# Reshaping an antibody Fv against a HicA family toxin

The target was a HicA family toxin from Micrococcales, part of a type II toxin-antitoxin system.

Target sequence: MKEAKRGEVEKFLREQGYSVASDKGDHTKWSKPGARSIPLPRHNRISPGVLRSIEKVIGHLPEEWK

Starting Fv: VH: QVQLQQSGTELMRPGASVKISCKAFGYTFTKHFINWMKQRPGQGLDWIGYIVPRTGFSTNNRKFKGKATLTVDRSSSTAYMELSSLTSEDSAVYYCARLDSRYANFAYWGQGTLVTVSA VL: DIVLTQSPTYLAVSLGQRATISCRASESLIHNGYNYLHWYQQKPGQPPKLLIYRASNLQSGIPARFSGSGSRTDFTLTINPVETDDVATYYCQQSRREPQTFGSGTKLEIK

Backbone model:
């Protein structure tokens, strides 16, 4: 699992039907009807650990991050 | 065609546990979430929770925390729900249903599994 | 939790007439411009059957005499004209926010 740019992760989340529900504190909360919300850290790069958490909830990730 | 086939009626005693199966046909099992609902006789529906078949991630309505455990067997395309510490309040019909990822609705349901818990 | 309040609980309608069922949500059901409110029909011994999704979209295979309307918190299922096959219980359901919730149901009868 590779690090990914925040903008690329946000684009992926939008493609999966997520949108920002709240933008407070040290995380942005992304929500989608029928699925668990995803907290995204405010870093410019998203760690492999966070990407694995996203994959767990969504069920997949872009192959180029793996 | 898409089909969800549930295991049959369960006649149970208080304090026991029961595991209900939901076998998927006609689609790629790992591409869709499986949700579970409870319906007591003559009453409405309660959402229990869902499981992500590809990863095993699950989440429950807090009303069912500690009551229902959701699992999958990917090799058999089967989702399971285990109900623990059964009481008469657990007597109901239980449904599995496939979530539509885009519309977040339930177009495909299992036929239901009746669980009866008698003292 | 989002509470869905259906009215009426019981509805008796003459064959060929219009049936109207209301669902009110305790919070807005809008996400990205769409209402995540769905309608189901349930007959005894059967699972719920999806009729209308996202407030107003007719599910494939459902007769056009079923329609849905409303937005945000106030939603209506309309059956026009009512036929004998429509004797059932009807539920609204929201998937906007966890936990997903159902209305308490409306039983439709022919008078």
């Amino acid at each position: 699992m590779k690090e990914a740019k925040r903008g690329e992760v946000e684009k992926f989340l939008r493609e999966q039907g997520y949108s920002v529900a709240s933008d407070k504190g040290d995380h942005t909360k992304w929500s989608k009807p029928g699925a668990r919300s995803i907290p995204l850290p405010r870093h410019n790069r998203i760690s492999p650990g966070v990407l694995r958490s996203i994959e767990k909830v969504i069920g997949h990730l872009p192959e180029e991050w793996k | 065609q898409v089909q969800l086939q549930q295991s049959g009626t369960e006649l149970m005693r208080p304090g026991a546990s029961v595991k209900i199966s939901c076998k998927a046909f006609g689609y790629t099992f790992t591409k869709h979430f499986i949700n579970w609902m409870k319906q007591r006789p003559g009453q409405g529906l309660d959402w229990i929770g869902y499981i992500v078949p590809r990863t095993g991630f699950s989440t429950n309505n807090r009303k069912f925390k500690g009551k229902a455990t959701l699992t999958v067997d990917r090799s058999s395309s089967t989702a399971y729900m285990e109900l623990s510490s059964l009481t008469s309040e657990d007597s109901a019909v239980y449904y599995c249903a496939r979530l539509d990822s885009r519309y977040a609705n339930f177009a495909y349901w299992g036929q239901g599994t009746l669980v009866t818990v008698s003292a | 939790d989002i509470v869905l309040t259906q009215s009426p609980t019981y509805l008796a309608v003459s064959l060929g007439q219009r049936a109207t069922i209301s669902c009110r949500a305790s919070e807005s059901l809008i996400h990205n411009g769409y209402n995540y409110l769905h309608w189901y029909q349930q007959k005894p011994g059967q699972p719920p059957k999806l009729l209308i999704y996202r407030a107003s979209n007719l599910q494939s295979g459902i007769p056009a005499r079923f329609s849905g309307s409303g937005s945000r918190t106030d939603f209506t299922l309309t059956i026009n004209p009512v036929e004998t096959d429509d004797v059932a219980t009807y539920y609204c359901q929201q998937s906007r926010r966890e936990p997903q919730t159902f209305g308490s149901g409306t039983k439709l009868e022919i008078k």

The site centered on the target's K32–R36 loop, flanked by strand residues S19 and S31 and by the helical stretch E55–I58 leading into G59. Numbering is sequential along each chain, rather than following an antibody scheme. All structures were computed, and every shift in binding reflects a model's assessment of the interface, not a measurement.

## Variant 1

Once heavy-chain F57→Y + A104→N and light-chain Y36→G + S95→L were introduced, the predicted interaction weakened sharply. The original residues had touched the target's P33, G34, R36, K56 and V57. The variant could not be placed reliably, leaving the cause unresolved.

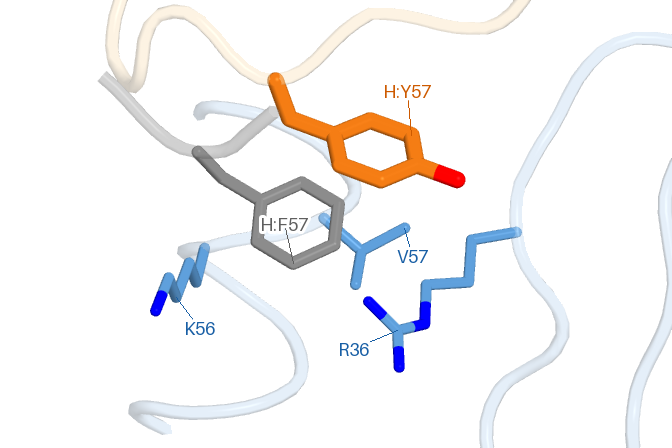
Heavy-chain F57→Y beside target R36, K56 and V57, with the old side chain gray, the new one orange and target residues blue. These views use one predicted model apiece and draw its polar contacts as dashes; some don't hold up in repeat predictions, and the text doesn't count them.

## Variant 2

Heavy-chain F33→Y + A104→E brought a large loss in predicted binding. F33 had rested against target A35, and A104 against target P33. A charge might sit poorly beside proline, but without a trustworthy pose neither change could be blamed.

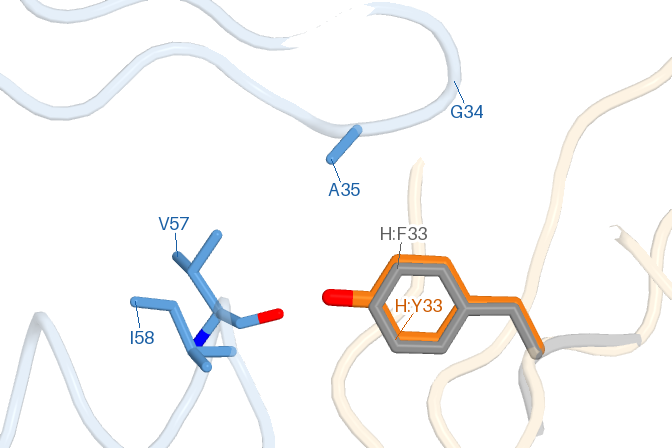
Heavy-chain F33→Y near target G34, A35, V57 and I58, with the variant laid onto the earlier design's pose.

## Variant 3

When heavy-chain F57→W was modeled, the complex was stabilized. This CDR-H2 residue still lay against target R36, K56 and V57, and the broader indole probably covered the valine and the long basic side chains better. Although heavy-chain F33 lost its packing with target A35, this became the running best.

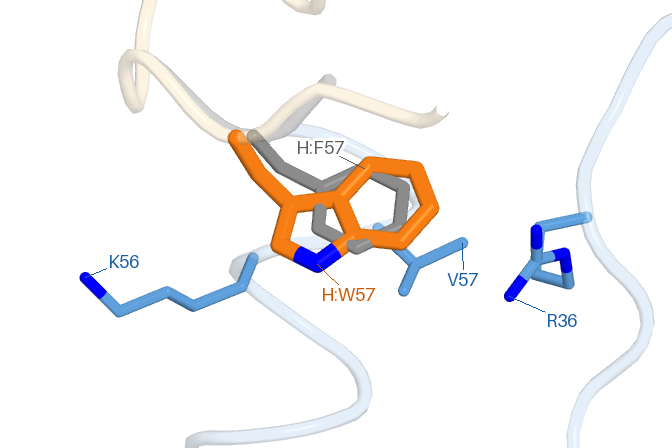
Heavy-chain F57→W with target R36, K56 and V57.

## Variant 4

With heavy-chain K31→R + F33→Y and light-chain R97→G + P99→A in place, the predicted interaction strengthened. Where F33 had only grazed the target, tyrosine hydrogen-bonded to the backbone of target V57 and I58. Light-chain G97 gained a main-chain hydrogen bond with target G34, while the other changed positions made no lasting contact before or after.

The new bonds plausibly helped, though no change was isolated, and the whole set was carried forward. F33→Y was evidently tolerable here, casting suspicion on A104→E in variant 2.

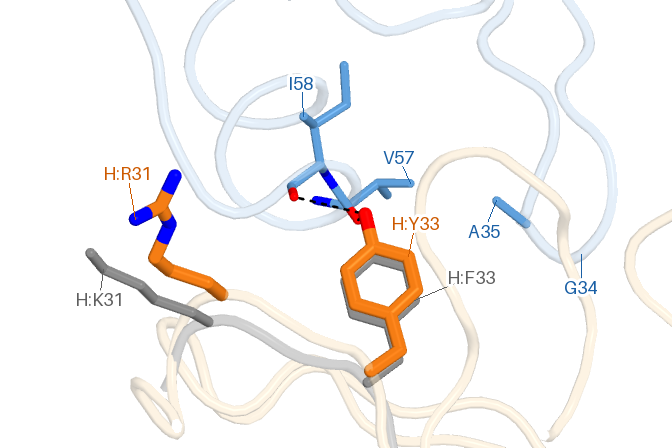
Heavy-chain F33→Y + K31→R, shown with target G34, A35, V57 and I58.

## Variant 5

For heavy-chain R54→N + light-chain S95→R, the computed consequence was a large loss. N54 gained a backbone bond to target G59, and R95 still bonded to target G34, but light-chain H31 lost its bond to target S31. Arginine may have crowded the loop, though the contacts did not settle this.

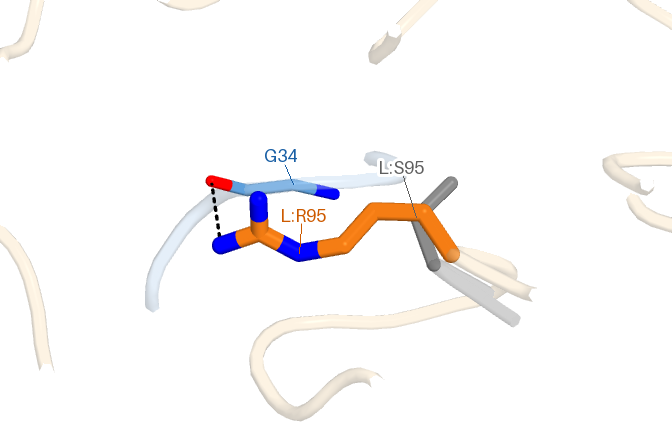
Light-chain S95→R beside target G34.

## Variant 6

Modeling heavy-chain T59→S + light-chain N32→Y left the complex about as stable. Serine preserved threonine's hydrogen bond to target R36, and tyrosine reached target S19 and V20. Perhaps offsetting this, light-chain H31 lost its bond to target S19, and heavy-chain Y50 its packing with target A35. Neither change was kept.

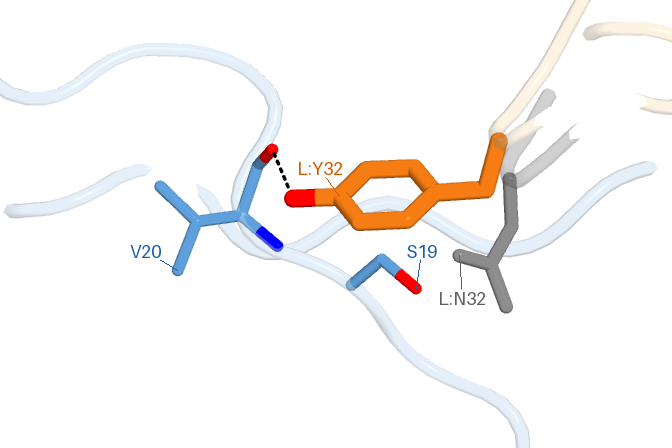
Light-chain N32→Y with target S19 and V20.

## Variant 7

After light-chain R96→K, the predicted interaction persisted essentially unaltered. Either basic residue merely brushed target K32–G34, so little seemed at stake. The running best retained arginine.

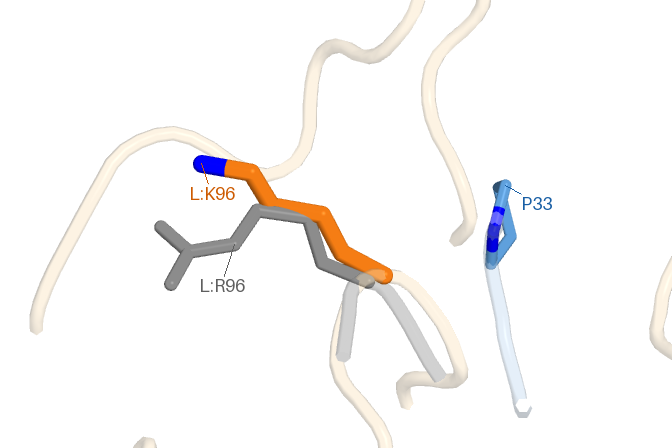
Light-chain R96→K near target P33.

## Variant 8

Heavy-chain Y50→P + V52→A + T59→W + L99→I caused a steep drop in predicted binding. Proline gave up Y50's contact with target A35 and its bond to the target R36 backbone. Tryptophan leaned on that arginine without T59's hydrogen bond. A52 was out of reach, while I99 still met target G34. Losing the polar grip on R36 was one likely cost.

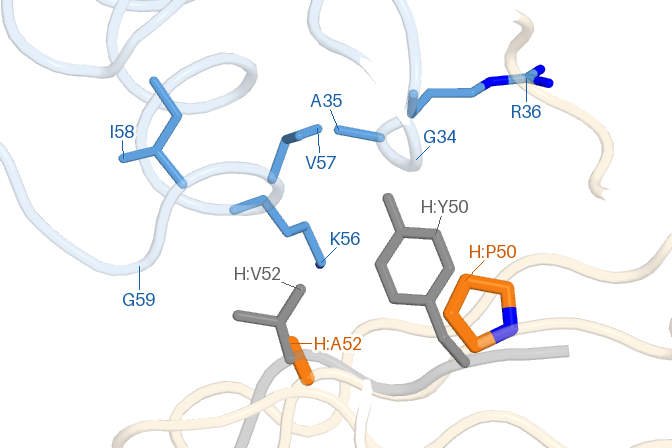
Heavy-chain Y50→P + V52→A with target G34–R36 and K56–G59.

## Variant 9

When heavy-chain L99→T + light-chain H31→A was modeled, the complex was destabilized. Threonine no longer reached target G34. Alanine lost the histidine's hydrogen bonds to target S19 and S31 and most of its contact with target P33. Both smaller side chains left surface uncovered, so either could have contributed.

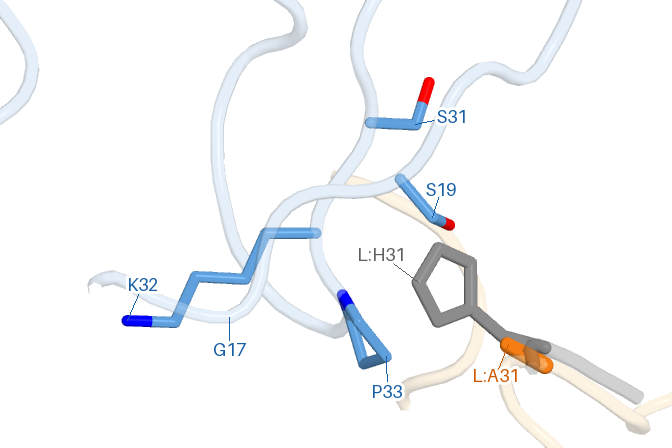
Light-chain H31→A with target G17, S19 and S31–P33.

## Variant 10

Once heavy-chain Y50→I + W57→D and light-chain N32→Y + E98→V went in, the predicted interaction became far weaker. No dependable pose emerged. Y50, W57 and E98 had all engaged target R36, the glutamate through a salt bridge, so much of that arginine's environment had been replaced at once.

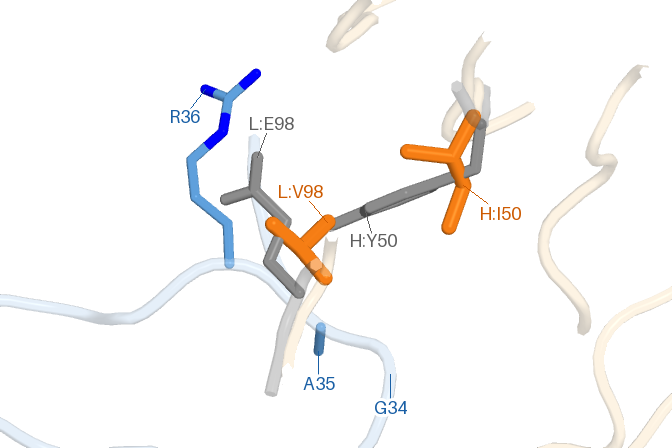
Light-chain E98→V + heavy-chain Y50→I near target G34, A35 and R36.

## Variant 11

The computed effect of heavy-chain V52→Y was a large loss. Valine had only skimmed target K56–G59. Tyrosine bonded to the backbone of target I58, but heavy-chain Y33 gave up its bonds to target V57 and I58 and turned to the loop. The bulky ring apparently displaced a well-placed neighbor.

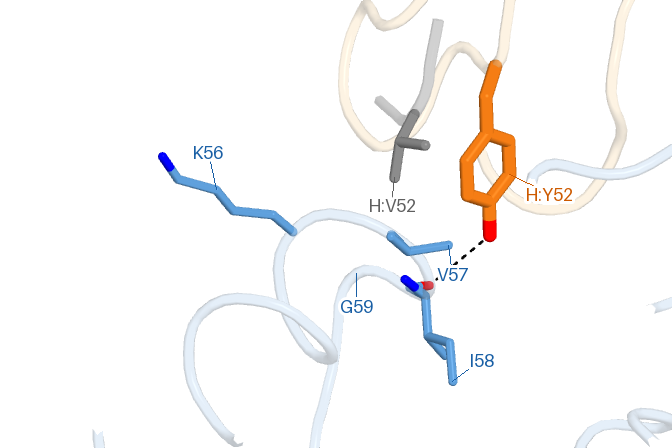
Heavy-chain V52→Y beside target K56–G59.

## Variant 12

Heavy-chain W57→L destabilized the modeled complex. Leucine touched the same target residues, R36, K56 and V57, but presumably covered them less fully than the flat indole. Heavy-chain Y33 also lost its bond to target I58.

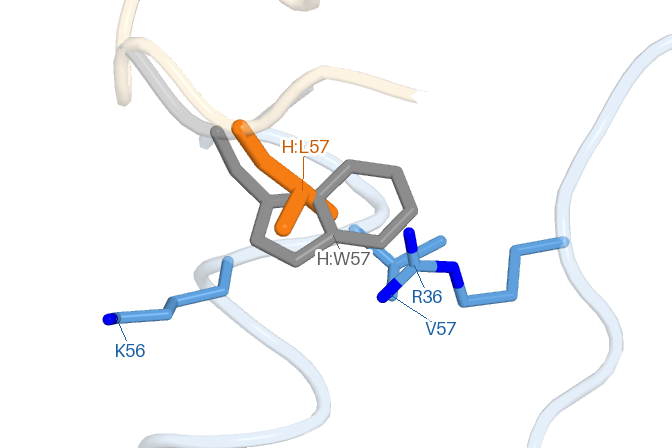
Heavy-chain W57→L with target R36, K56 and V57.

## Variant 13

With heavy-chain W57→E, the predicted interaction weakened greatly. Glutamate formed a salt bridge with target R36 but abandoned the packing across target R36, K56 and V57. Taken with phenylalanine and leucine, this suggested that broad nonpolar coverage mattered more here than complementary charge.

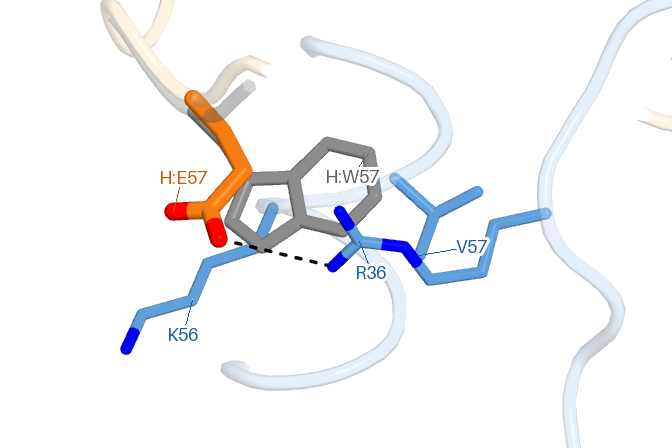
Heavy-chain W57→E with target R36, K56 and V57.

## Variant 14

Heavy-chain Y50→F + light-chain S95→I cost a great deal of predicted binding. Phenylalanine stayed against target A35 but had no hydroxyl for the target R36 backbone. I95 kept its main-chain bond to target G34 and added packing, while light-chain G97 lost its bond to that glycine. The missing hydroxyl, the added bulk or both could have been responsible.

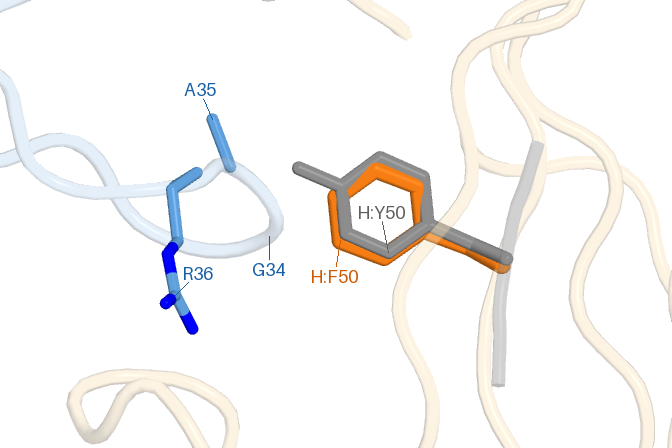
Heavy-chain Y50→F with target G34, A35 and R36.

## Variant 15

When heavy-chain T59→Q and light-chain N32→K + S95→T + G97→K were modeled, the complex was strongly destabilized. Q59 touched target R36 without hydrogen-bonding, and K97 lost the backbone bond to target G34, which T95 retained. K32 of the light chain settled against target S19, while neighboring H31 lost its bonds to target S19 and S31. The damage was too scattered to assign.

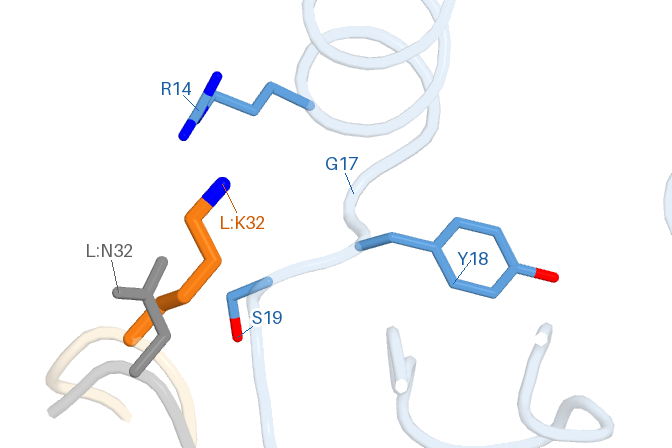
Light-chain N32→K near target R14, G17, Y18 and S19.

## Variant 16

Once heavy-chain W57→T + T59→R + L99→F and light-chain Y36→R were introduced, the predicted interaction fell off sharply, with no credible placement. The changes removed aromatic cover from target P33 and R36 and put a like charge near that arginine, any of which might have hurt.

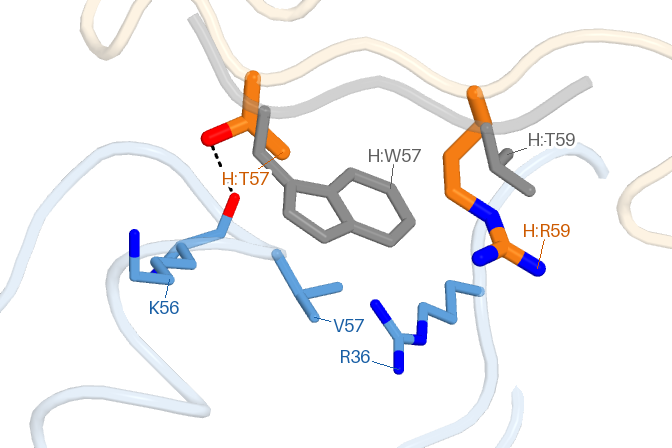
Heavy-chain W57→T + T59→R near target R36, K56 and V57.

## Variant 17

For heavy-chain T55→Q, the predicted result was a loss. Glutamine spread over target E55, K56 and G59 but forfeited threonine's hydrogen bond to the target K56 backbone. A short hydroxyl-bearing side chain seemed better matched to this helix end.

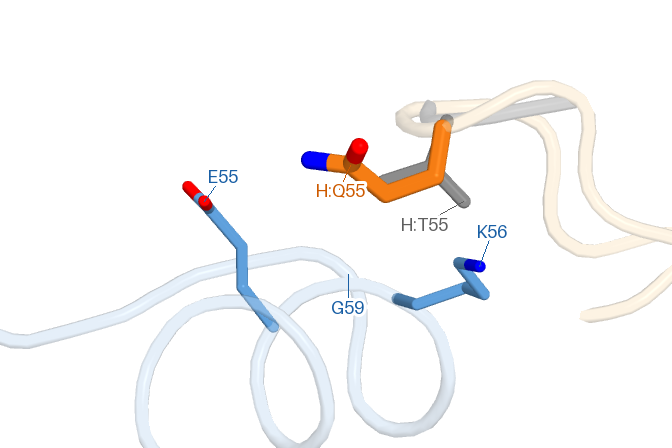
Heavy-chain T55→Q with target E55, K56 and G59.

## Variant 18

When heavy-chain L99→F + light-chain G97→P was modeled, the complex was stabilized. Both positions kept their contacts with target G34, and light-chain Q100 joined them, although heavy-chain S101 lost its bond to target K32. The phenyl ring may have suited the exposed glycine, and proline may have stiffened CDR-L3, but their contributions were not separated. Both changes were kept.

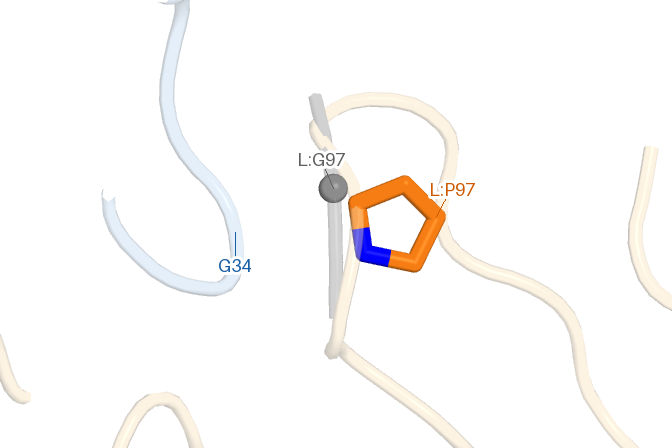
Light-chain G97→P beside target G34.

## What this target asks of a binder

Variant 18 was best overall, with a confidently modeled interface and predicted binding far better than at the start. It carried heavy-chain K31→R + F33→Y + F57→W + L99→F and light-chain R97→P + P99→A.

Final Fv: VH: QVQLQQSGTELMRPGASVKISCKAFGYTFTRHYINWMKQRPGQGLDWIGYIVPRTGWSTNNRKFKGKATLTVDRSSSTAYMELSSLTSEDSAVYYCARFDSRYANFAYWGQGTLVTVSA VL: DIVLTQSPTYLAVSLGQRATISCRASESLIHNGYNYLHWYQQKPGQPPKLLIYRASNLQSGIPARFSGSGSRTDFTLTINPVETDDVATYYCQQSRPEAQTFGSGTKLEIK

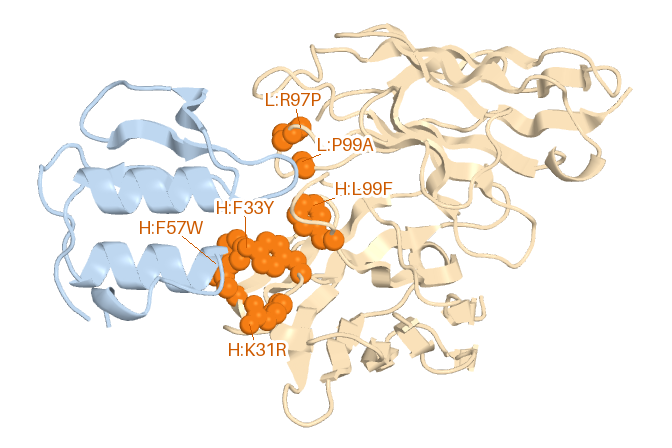
The final complex, with the target pale blue, the binder pale orange and side chains that differ from the start as orange spheres.

The predictions favored surrounding target R36 with a broad aromatic at heavy-chain 57, ideally tryptophan, hydroxyls at heavy-chain Y50 and T59, and an acid at light-chain E98. At the target's helix end, they favored heavy-chain Y33 and T55 bonding to exposed backbone. Target P33 and G34 were covered by heavy-chain F99 and A104 and light-chain Y36, with main-chain bonds from light-chain S95 and P97, while light-chain H31 held target S19 and S31.

The clearest things to avoid, each tested alone, were leucine or glutamate at heavy-chain 57, tyrosine at heavy-chain 52 and glutamine at heavy-chain 55. Larger residues at light-chain 95 also fared badly, though always alongside other changes. Overall, the predictions favored close aromatic coverage and intact backbone hydrogen bonds over new contacts gained at their expense.